User: How can a small helical binder cover exposed greasy side chains while also satisfying the charges and backbone groups beside them? That is the problem at this site on the AcvB/VirJ family lysyl-phosphatidylglycerol hydrolase from Pedobacter gandavensis.

Target: MKPVLVLMFLFLLFNKNSAELMDVQPPMALIVERGQPYTGDLPLKLIPANQKNKLPLVFMISGDGGWSRFDQALAEELASKGLSVLGLDAQKYFWKAKTPDQASKDINLALSHYLGSLGKESLVLGGYSFGASIVPFIANRLPANLRAQLKAVISLSPDVSTDFEIHLIDLLNFNSTKNKYNVVAEMKKLMPLVPVSIFGSDEGDKIKSTFLKEGLKVITMEGDHHFDKDYGKIAAVFVKQIPL

Starting 70-residue minibinder: MSNDEDRRERERRYDEYQEALRMLRDLKWDVKKSKDLDPEAKRIMIQLLKSMMLIIIALMKALMEEADRQ

Predicted starting complex, target first:
Amino acid sequence: MKPVLVLMFLFLLFNKNSAELMDVQPPMALIVERGQPYTGDLPLKLIPANQKNKLPLVFMISGDGGWSRFDQALAEELASKGLSVLGLDAQKYFWKAKTPDQASKDINLALSHYLGSLGKESLVLGGYSFGASIVPFIANRLPANLRAQLKAVISLSPDVSTDFEIHLIDLLNFNSTKNKYNVVAEMKKLMPLVPVSIFGSDEGDKIKSTFLKEGLKVITMEGDHHFDKDYGKIAAVFVKQIPL
Amino acid sequence: MSNDEDRRERERRYDEYQEALRMLRDLKWDVKKSKDLDPEAKRIMIQLLKSMMLIIIALMKALMEEADRQ
């Protein structure tokens, strides 16, 4: 695309009437009868299934771009299959570094609240890209009652390390490596629960080969690191990993 | 203007910048992987896109730092 077209695109973007931004705060009416107020400040998004059911709540952590169209479209596909999704905008939350303990404390409060308010007895932890690397740390730090409800840990395009921080400048280069926390080692701690890592076939083989060499479960889907945006297929593969 | 109104305006502005940054990142990726662009045009377009992204990042960081002071 020519440089002048890029400038024109930005001008049109900033002059376009913005669609309302998605608000992740749940309706308070859903929890009035339980006496458990929602007190967290997490940048959450709730995408409910159309009807009440006993299928798991999916907690999904976004990539470093925040809760994007990818995350929303995938969540909507999961919701169409009866899986309510509670999403975290990772860019807003991890703007400053967190420790695994701090992130888990904040997320556990939200999980306890929403599991109760939605009448859910089971949980799936999922993540995309940056979020895919975070979820094993959360899974290992769930309190015993939440851990007993955990059915699956599903990582879409994880990395081998994370520093629990989103550096906006790293978006310029598509590379961010701070080797503060070891994702592979953390996933291995989940046994006997077997975490699932899903990679696109067009992604480089280095991370996937490391995961395979370490005995981690890997699934390869056709496509790039966005899985060619085939949200229906991504959701189908995701759901297949959840034991019923 | 109340602190709640200021907070909501900062959040709205942040979300607009977040969307702009995502669109620039996607466009930069498309330019980088294009097989049809002249190598010099590709280099110039990526440089311009990076410059625009830096401006947006600076605005987003300023909003985040202001929120921390509140």

Reply: Burying nonpolar surface generally helps, but polar groups that lose water need new partners. Here two binder helices share the job. Every structure and binding outcome below is computed, and none is measured. Each mutant is compared with the parent sequence, the best design so far.

User: Does tyrosine 14 to tryptophan, with lysine 61 to glutamine, count as a gain of binding?

Reply: No, it is predicted to lose binding. On the first helix, Trp14 still lies against target Gln91 and Lys92 but lacks tyrosine's hydrogen bond to Gln91. On the second, Gln61 gives up a faint contact with target Leu168. Either mutation could be responsible.

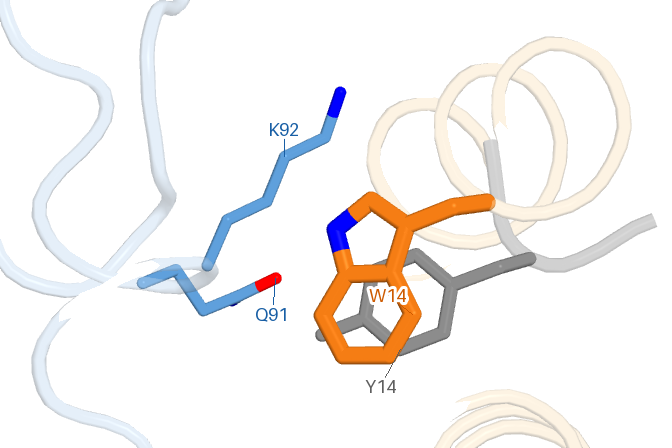
Tyrosine 14 to tryptophan beside target Gln91 and Lys92, with the old side chain gray, the new one orange and target residues blue. These views use one predicted model apiece and draw its polar contacts as dashes; the text counts only contacts that most of the models share.

User: Do leucine 21 to isoleucine and isoleucine 57 to leucine raise, lower or preserve binding?

Reply: They lower predicted binding sharply. In the parent sequence, Leu21 rests on target Leu171, and Ile57 on target Leu168 and Leu172. The mutant cannot be placed reliably. Only branching changes, which suggests that this leucine patch is sensitive to shape.

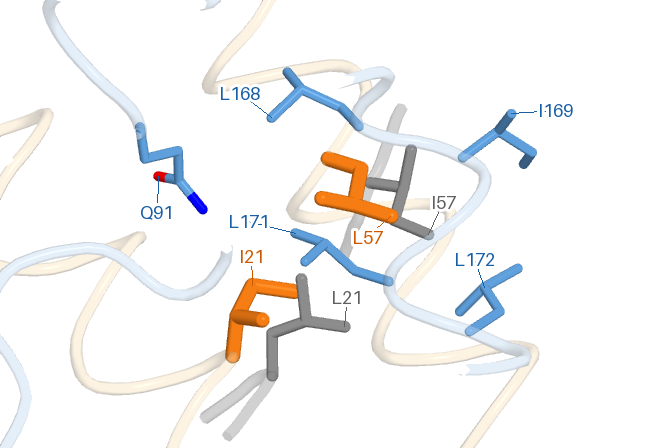
Leucine 21 to isoleucine and isoleucine 57 to leucine, near target Leu168, Leu171 and Leu172.

User: Imagine changing only aspartate 15 to valine and leucine 27 to phenylalanine. How does affinity compare?

Reply: Modelled affinity is far lower. Valine cannot keep Asp15's salt bridge to target Lys92, and binder Lys28 loses its hydrogen bond to the target backbone. Binder Phe27 finds target Phe9, apparently without compensating.

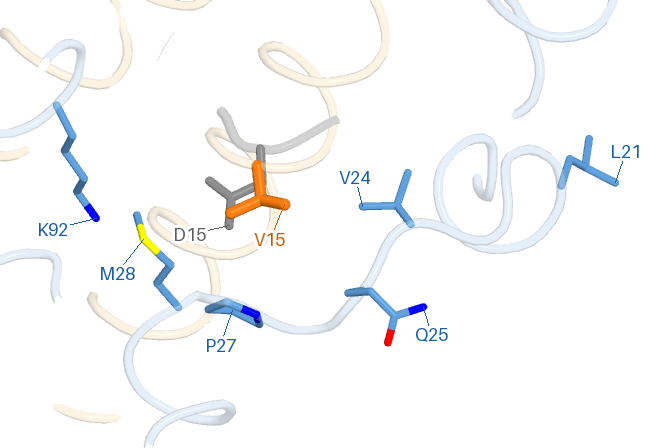
Aspartate 15 to valine, with target Gln25, Met28 and Lys92.

User: Tyrosine 17 to phenylalanine plus lysine 28 to leucine: good idea or bad?

Reply: Good idea: predicted affinity rises, and this becomes the parent sequence. Leu28 gives up lysine's contacts with target Leu172 but stays on target Phe174, a natural partner for a nonpolar side chain. Binder Arg25 gains a hydrogen bond to the backbone of target Leu171. Position 17 has no stable contact either way, though its contribution cannot be excluded.

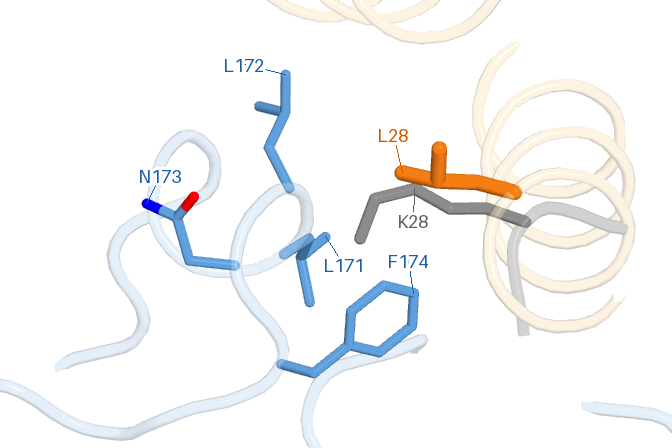
Lysine 28 to leucine, with target Leu171, Leu172 and Phe174.

User: True or false: aspartate 15 to serine with arginine 22 to methionine weakens binding.

Reply: True, it is predicted to bind less well. Ser15 loses the salt bridge to target Lys92. Met22 still touches target Gly65 but has no side-chain donor for its backbone. The binder shifts, and a new salt bridge from its Asp26 to target Lys229 does not rescue it.

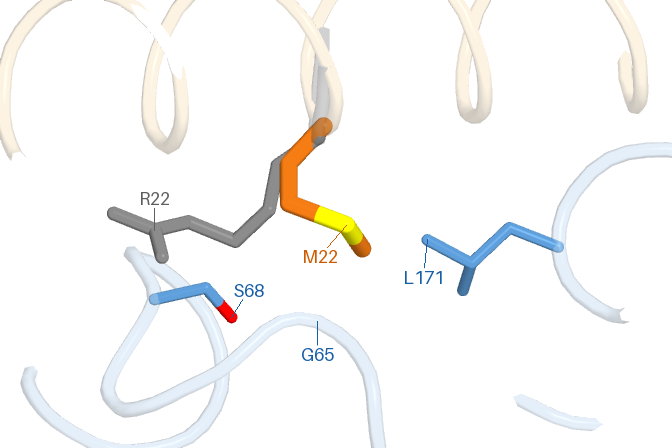
Arginine 22 to methionine near target Gly65 and Ser68, with the old binder overlaid on the new pose.

User: Would lysine 32 to glutamate and lysine 61 to leucine tighten or loosen the grip?

Reply: Neither, by the prediction, so the parent sequence stays. Position 32 touches target Phe174 with either charge, suggesting that its carbon chain supplies the contact. Leu61 sits more fully against target Leu168 as the binder shifts, without net benefit.

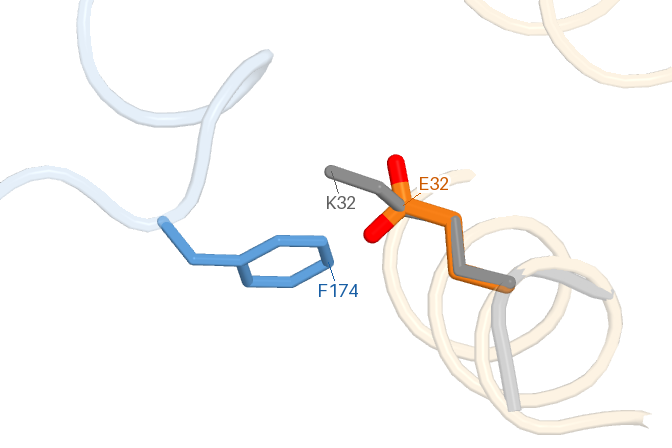
Lysine 32 to glutamate beside target Phe174, with the old binder overlaid on the new pose.

User: Is methionine 60 to isoleucine a gain-of-binding mutant?

Reply: No, the predicted loss is large. Met60, on the second helix, lies against target Leu168, which isoleucine only grazes. The binder moves, and its Gln18 loses a hydrogen bond to target Asp89. A shorter, branched side chain probably cannot match methionine's flexible reach.

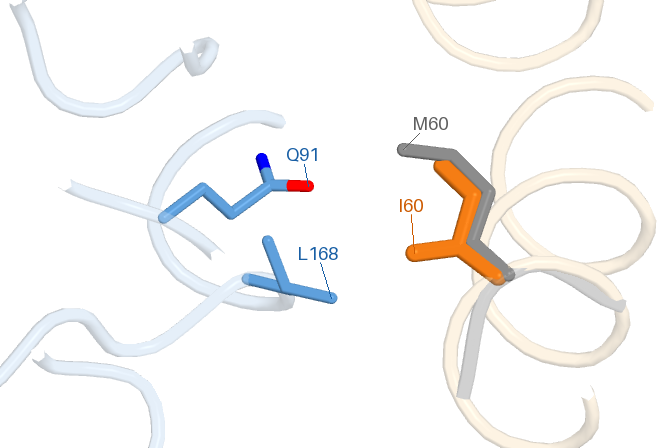
Methionine 60 to isoleucine near target Gln91 and Leu168, with the old binder overlaid on the new pose.

User: Does leucine 28 to alanine raise, lower or preserve binding?

Reply: It lowers computed binding. Alanine's methyl group scarcely reaches target Phe174, where leucine makes solid contact. Covering that ring seems to require a larger side chain.

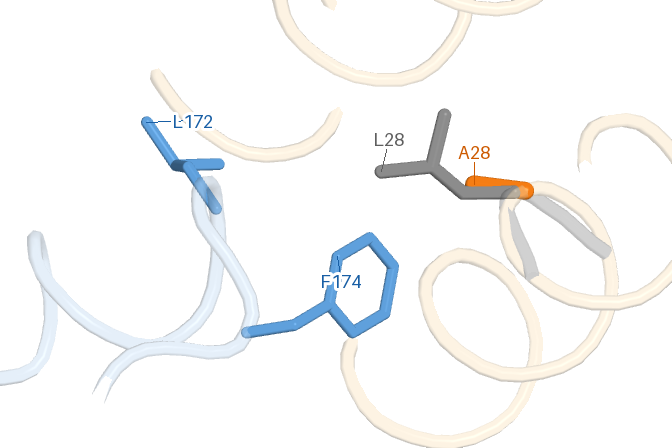
Leucine 28 to alanine, with target Leu172 and Phe174.

User: Suppose the only difference is lysine 61 to asparagine. How does affinity compare?

Reply: Predicted affinity is higher, and the mutation is carried forward. Lysine only brushes target Leu168, whereas Asn61 hydrogen-bonds to target Trp95. The short amide seems well placed for that bond, which neither glutamine nor leucine makes in the earlier mutants. The gain comes despite binder Asp68 leaving Trp95.

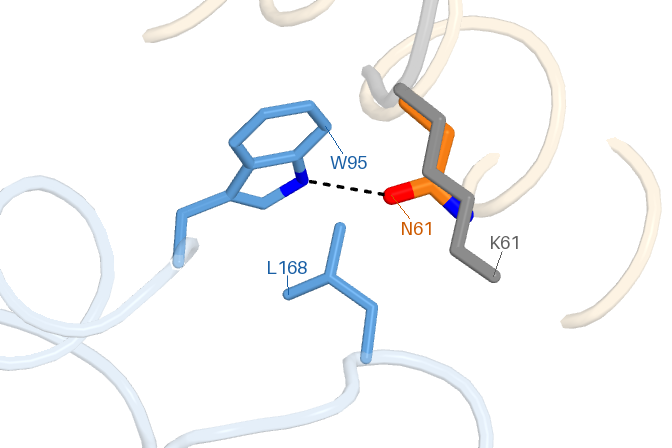
Lysine 61 to asparagine, with target Trp95 and Leu168.

User: Arginine 22 to histidine: good idea or bad?

Reply: Bad idea; predicted binding drops steeply. His22 keeps arginine's contacts with target Gly65 and Ser68, including the backbone hydrogen bond, so local contacts do not explain it. The cost may lie in a shift of the binder, which takes its Asn61 and Glu65 off target Trp95.

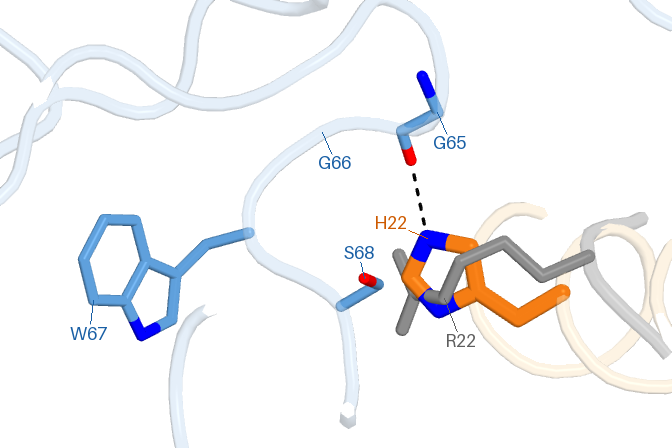
Arginine 22 to histidine, beside the target loop from Gly65 to Ser68.

User: True or false: glutamine 18 to asparagine with arginine 22 to methionine binds less well than the parent sequence.

Reply: True, as modelled. The shorter Asn18 keeps a hydrogen bond to target Gln91 but trades target Asp89 for the Gly65 backbone, to which Met22 cannot bond. The binder shifts, breaking the salt bridge from its Arg25 to target Asp64. The two mutations' effects cannot be separated.

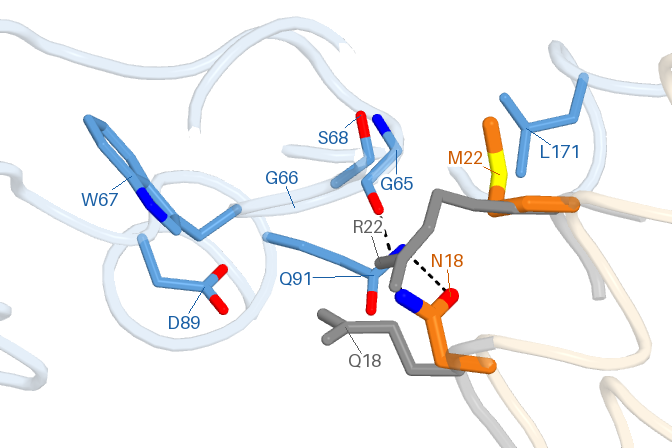
Glutamine 18 to asparagine and arginine 22 to methionine, with target Gly65, Asp89 and Gln91.

User: Would tyrosine 14 to leucine and glutamate 65 to leucine tighten or loosen the grip?

Reply: They are expected to loosen it. Leu14 loses the hydrogen bond to target Gln91 and most contact with Lys92, while binder Leu65 still meets target Trp95. Both replacements of Tyr14 remove that bond, hinting that the hydroxyl matters, though neither is tested alone.

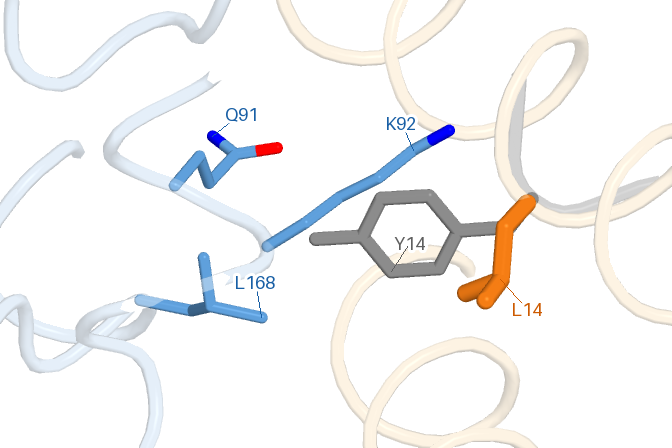
Tyrosine 14 to leucine, with target Gln91 and Lys92.

User: Should glutamine 18 to tyrosine be considered a gain of binding?

Reply: No, it loses heavily in the prediction. Tyr18 bonds to the backbone of target Gly65 instead of bridging target Asp89 and Gln91. Binder Arg22 loses its own bond to Gly65, and Arg25 its salt bridge. The bulky ring probably displaces this polar network.

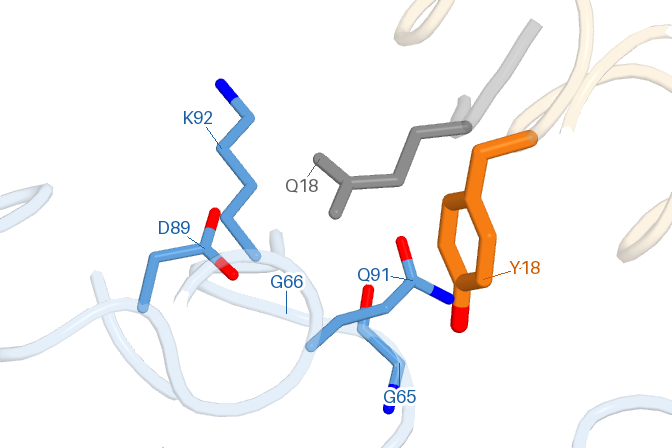
Glutamine 18 to tyrosine, with target Gly65, Asp89 and Gln91.

User: Does methionine 64 to histidine raise, lower or preserve binding?

Reply: It lowers predicted binding. Binder Met64 spans target Lys92 and Trp95, whereas histidine reaches only Trp95. Binder Asn61 and Glu65 also lose their hold on that tryptophan, so a rigid, polar ring may fit less easily than a pliable chain.

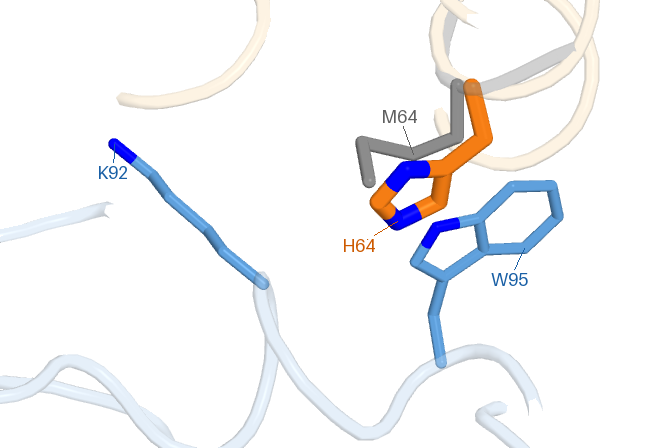
Methionine 64 to histidine near target Lys92 and Trp95, with the old binder overlaid on the new pose.

User: Picture the parent sequence with just lysine 50 to phenylalanine. What happens to affinity?

Reply: Computed affinity is much lower. On the second helix, Phe50 presses against target Leu172, which lysine only skims, but the binder shifts and its Met64 leaves target Lys92. The contacts do not readily explain so large a loss.

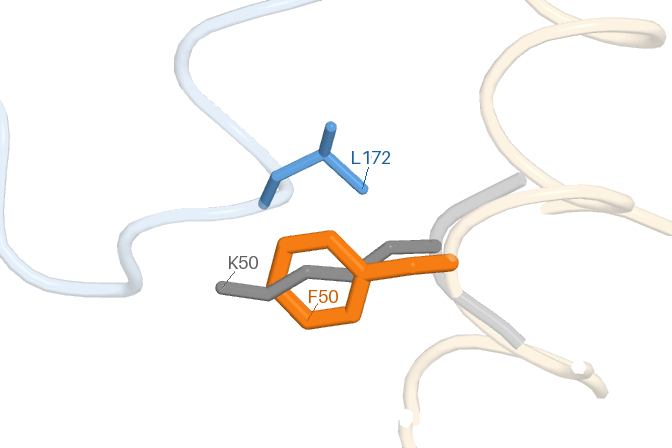
Lysine 50 to phenylalanine, beside target Leu172.

User: Arginine 22 to asparagine plus tryptophan 29 to tyrosine: good idea or bad?

Reply: Good idea: modelled affinity rises, and both join the parent sequence. Asn22 preserves the hydrogen bond to target Gly65. Tyr29 stays on target Phe174, adds contact with His226 and hydrogen-bonds to Asp224. Binder Asp26 and Lys33 gain salt bridges to target Lys229 and Asp224, respectively. This wider polar network plausibly explains the gain, though neither mutation can take sole credit.

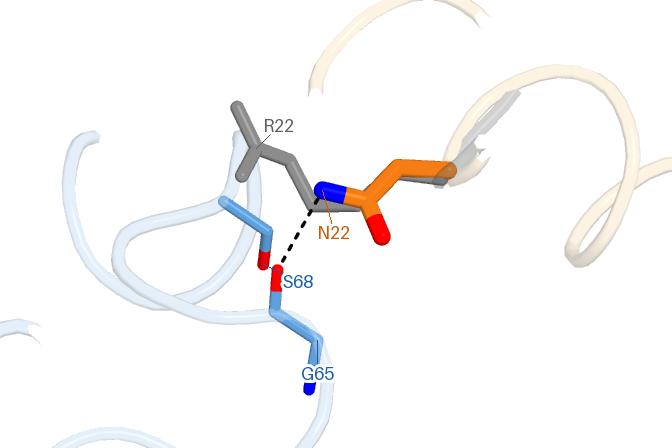
Arginine 22 to asparagine near target Gly65 and Ser68, with the old binder overlaid on the new pose.

User: True or false: arginine 7 to lysine with methionine 23 to aspartate weakens binding.

Reply: False; it is predicted to bind about as well, and the parent sequence stays. Neither position has a steady partner beforehand, and now Lys7 pairs with target Asp41 and Asp23 with target Arg69. However, the binder shifts, its Leu28 leaves target Phe174, and its Tyr29 leaves target Asp224 and His226. Gains and losses may cancel.

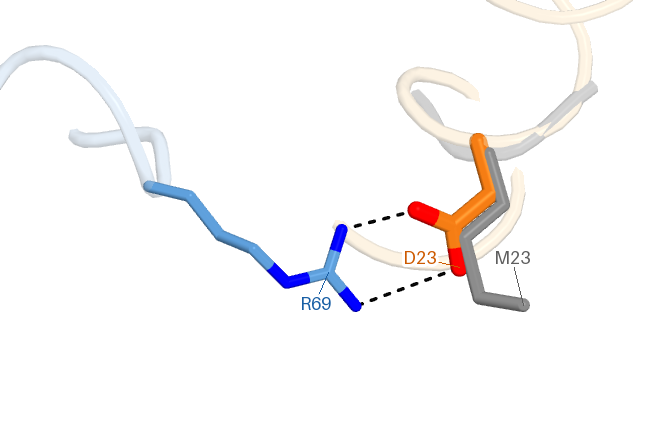
Methionine 23 to aspartate beside target Arg69, with the old binder overlaid on the new pose.

User: Would glutamine 47 to alanine tighten or loosen the grip?

Reply: Likely neither: predicted binding is about the same, and the mutation is not kept. Neither side chain at this second-helix position makes lasting contact with the target.

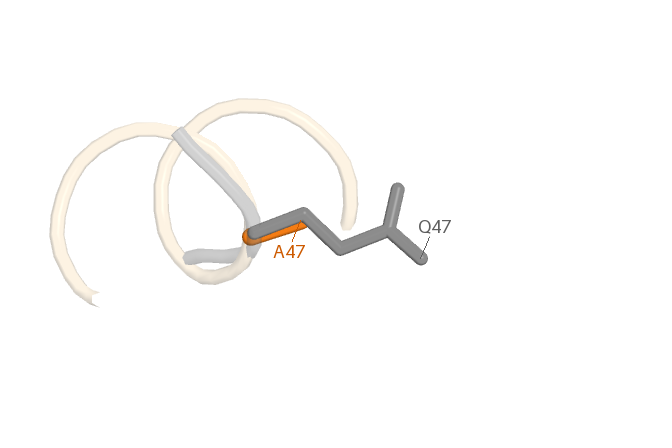
Glutamine 47 to alanine, with no target residue near enough to draw.

User: Which design comes out best, and what does this target want?

Reply: The best design is: MSNDEDRRERERRYDEFQEALNMLRDLLYDVKKSKDLDPEAKRIMIQLLKSMMLIIIALMNALMEEADRQ

It is predicted to bind far better than the start. It carries tyrosine 17 to phenylalanine, arginine 22 to asparagine, lysine 28 to leucine, tryptophan 29 to tyrosine and lysine 61 to asparagine.

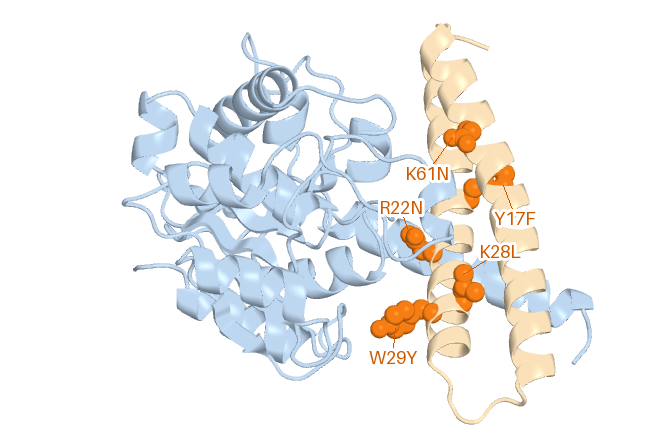
The whole complex, with the target pale blue, the binder pale orange and side chains that differ from the start as orange spheres.

On the binder's first helix, the predictions favor well-placed polar groups: Tyr14 and Gln18 for target Gln91 and Asp89, Asp15 for target Lys92, Asn22 for the target Gly65 backbone, and Arg25 for target Asp64. Further along, binder Leu28 and Tyr29 cover target Phe174, while Tyr29, Lys33 and Asp26 engage target Asp224 and Lys229.

Against the target's leucine patch, they favor the existing nonpolar shapes of binder Leu21, Ile57 and Met60. Beside target Trp95, they favor a short amide at binder position 61 and a flexible methionine at 64.

They disfavor the rings tried at binder positions 18, 22, 50 and 64, alanine at 28, isoleucine at 60, and swapping the branching at 21 and 57 together. A new contact seems worth little when it pulls the binder off those it already has.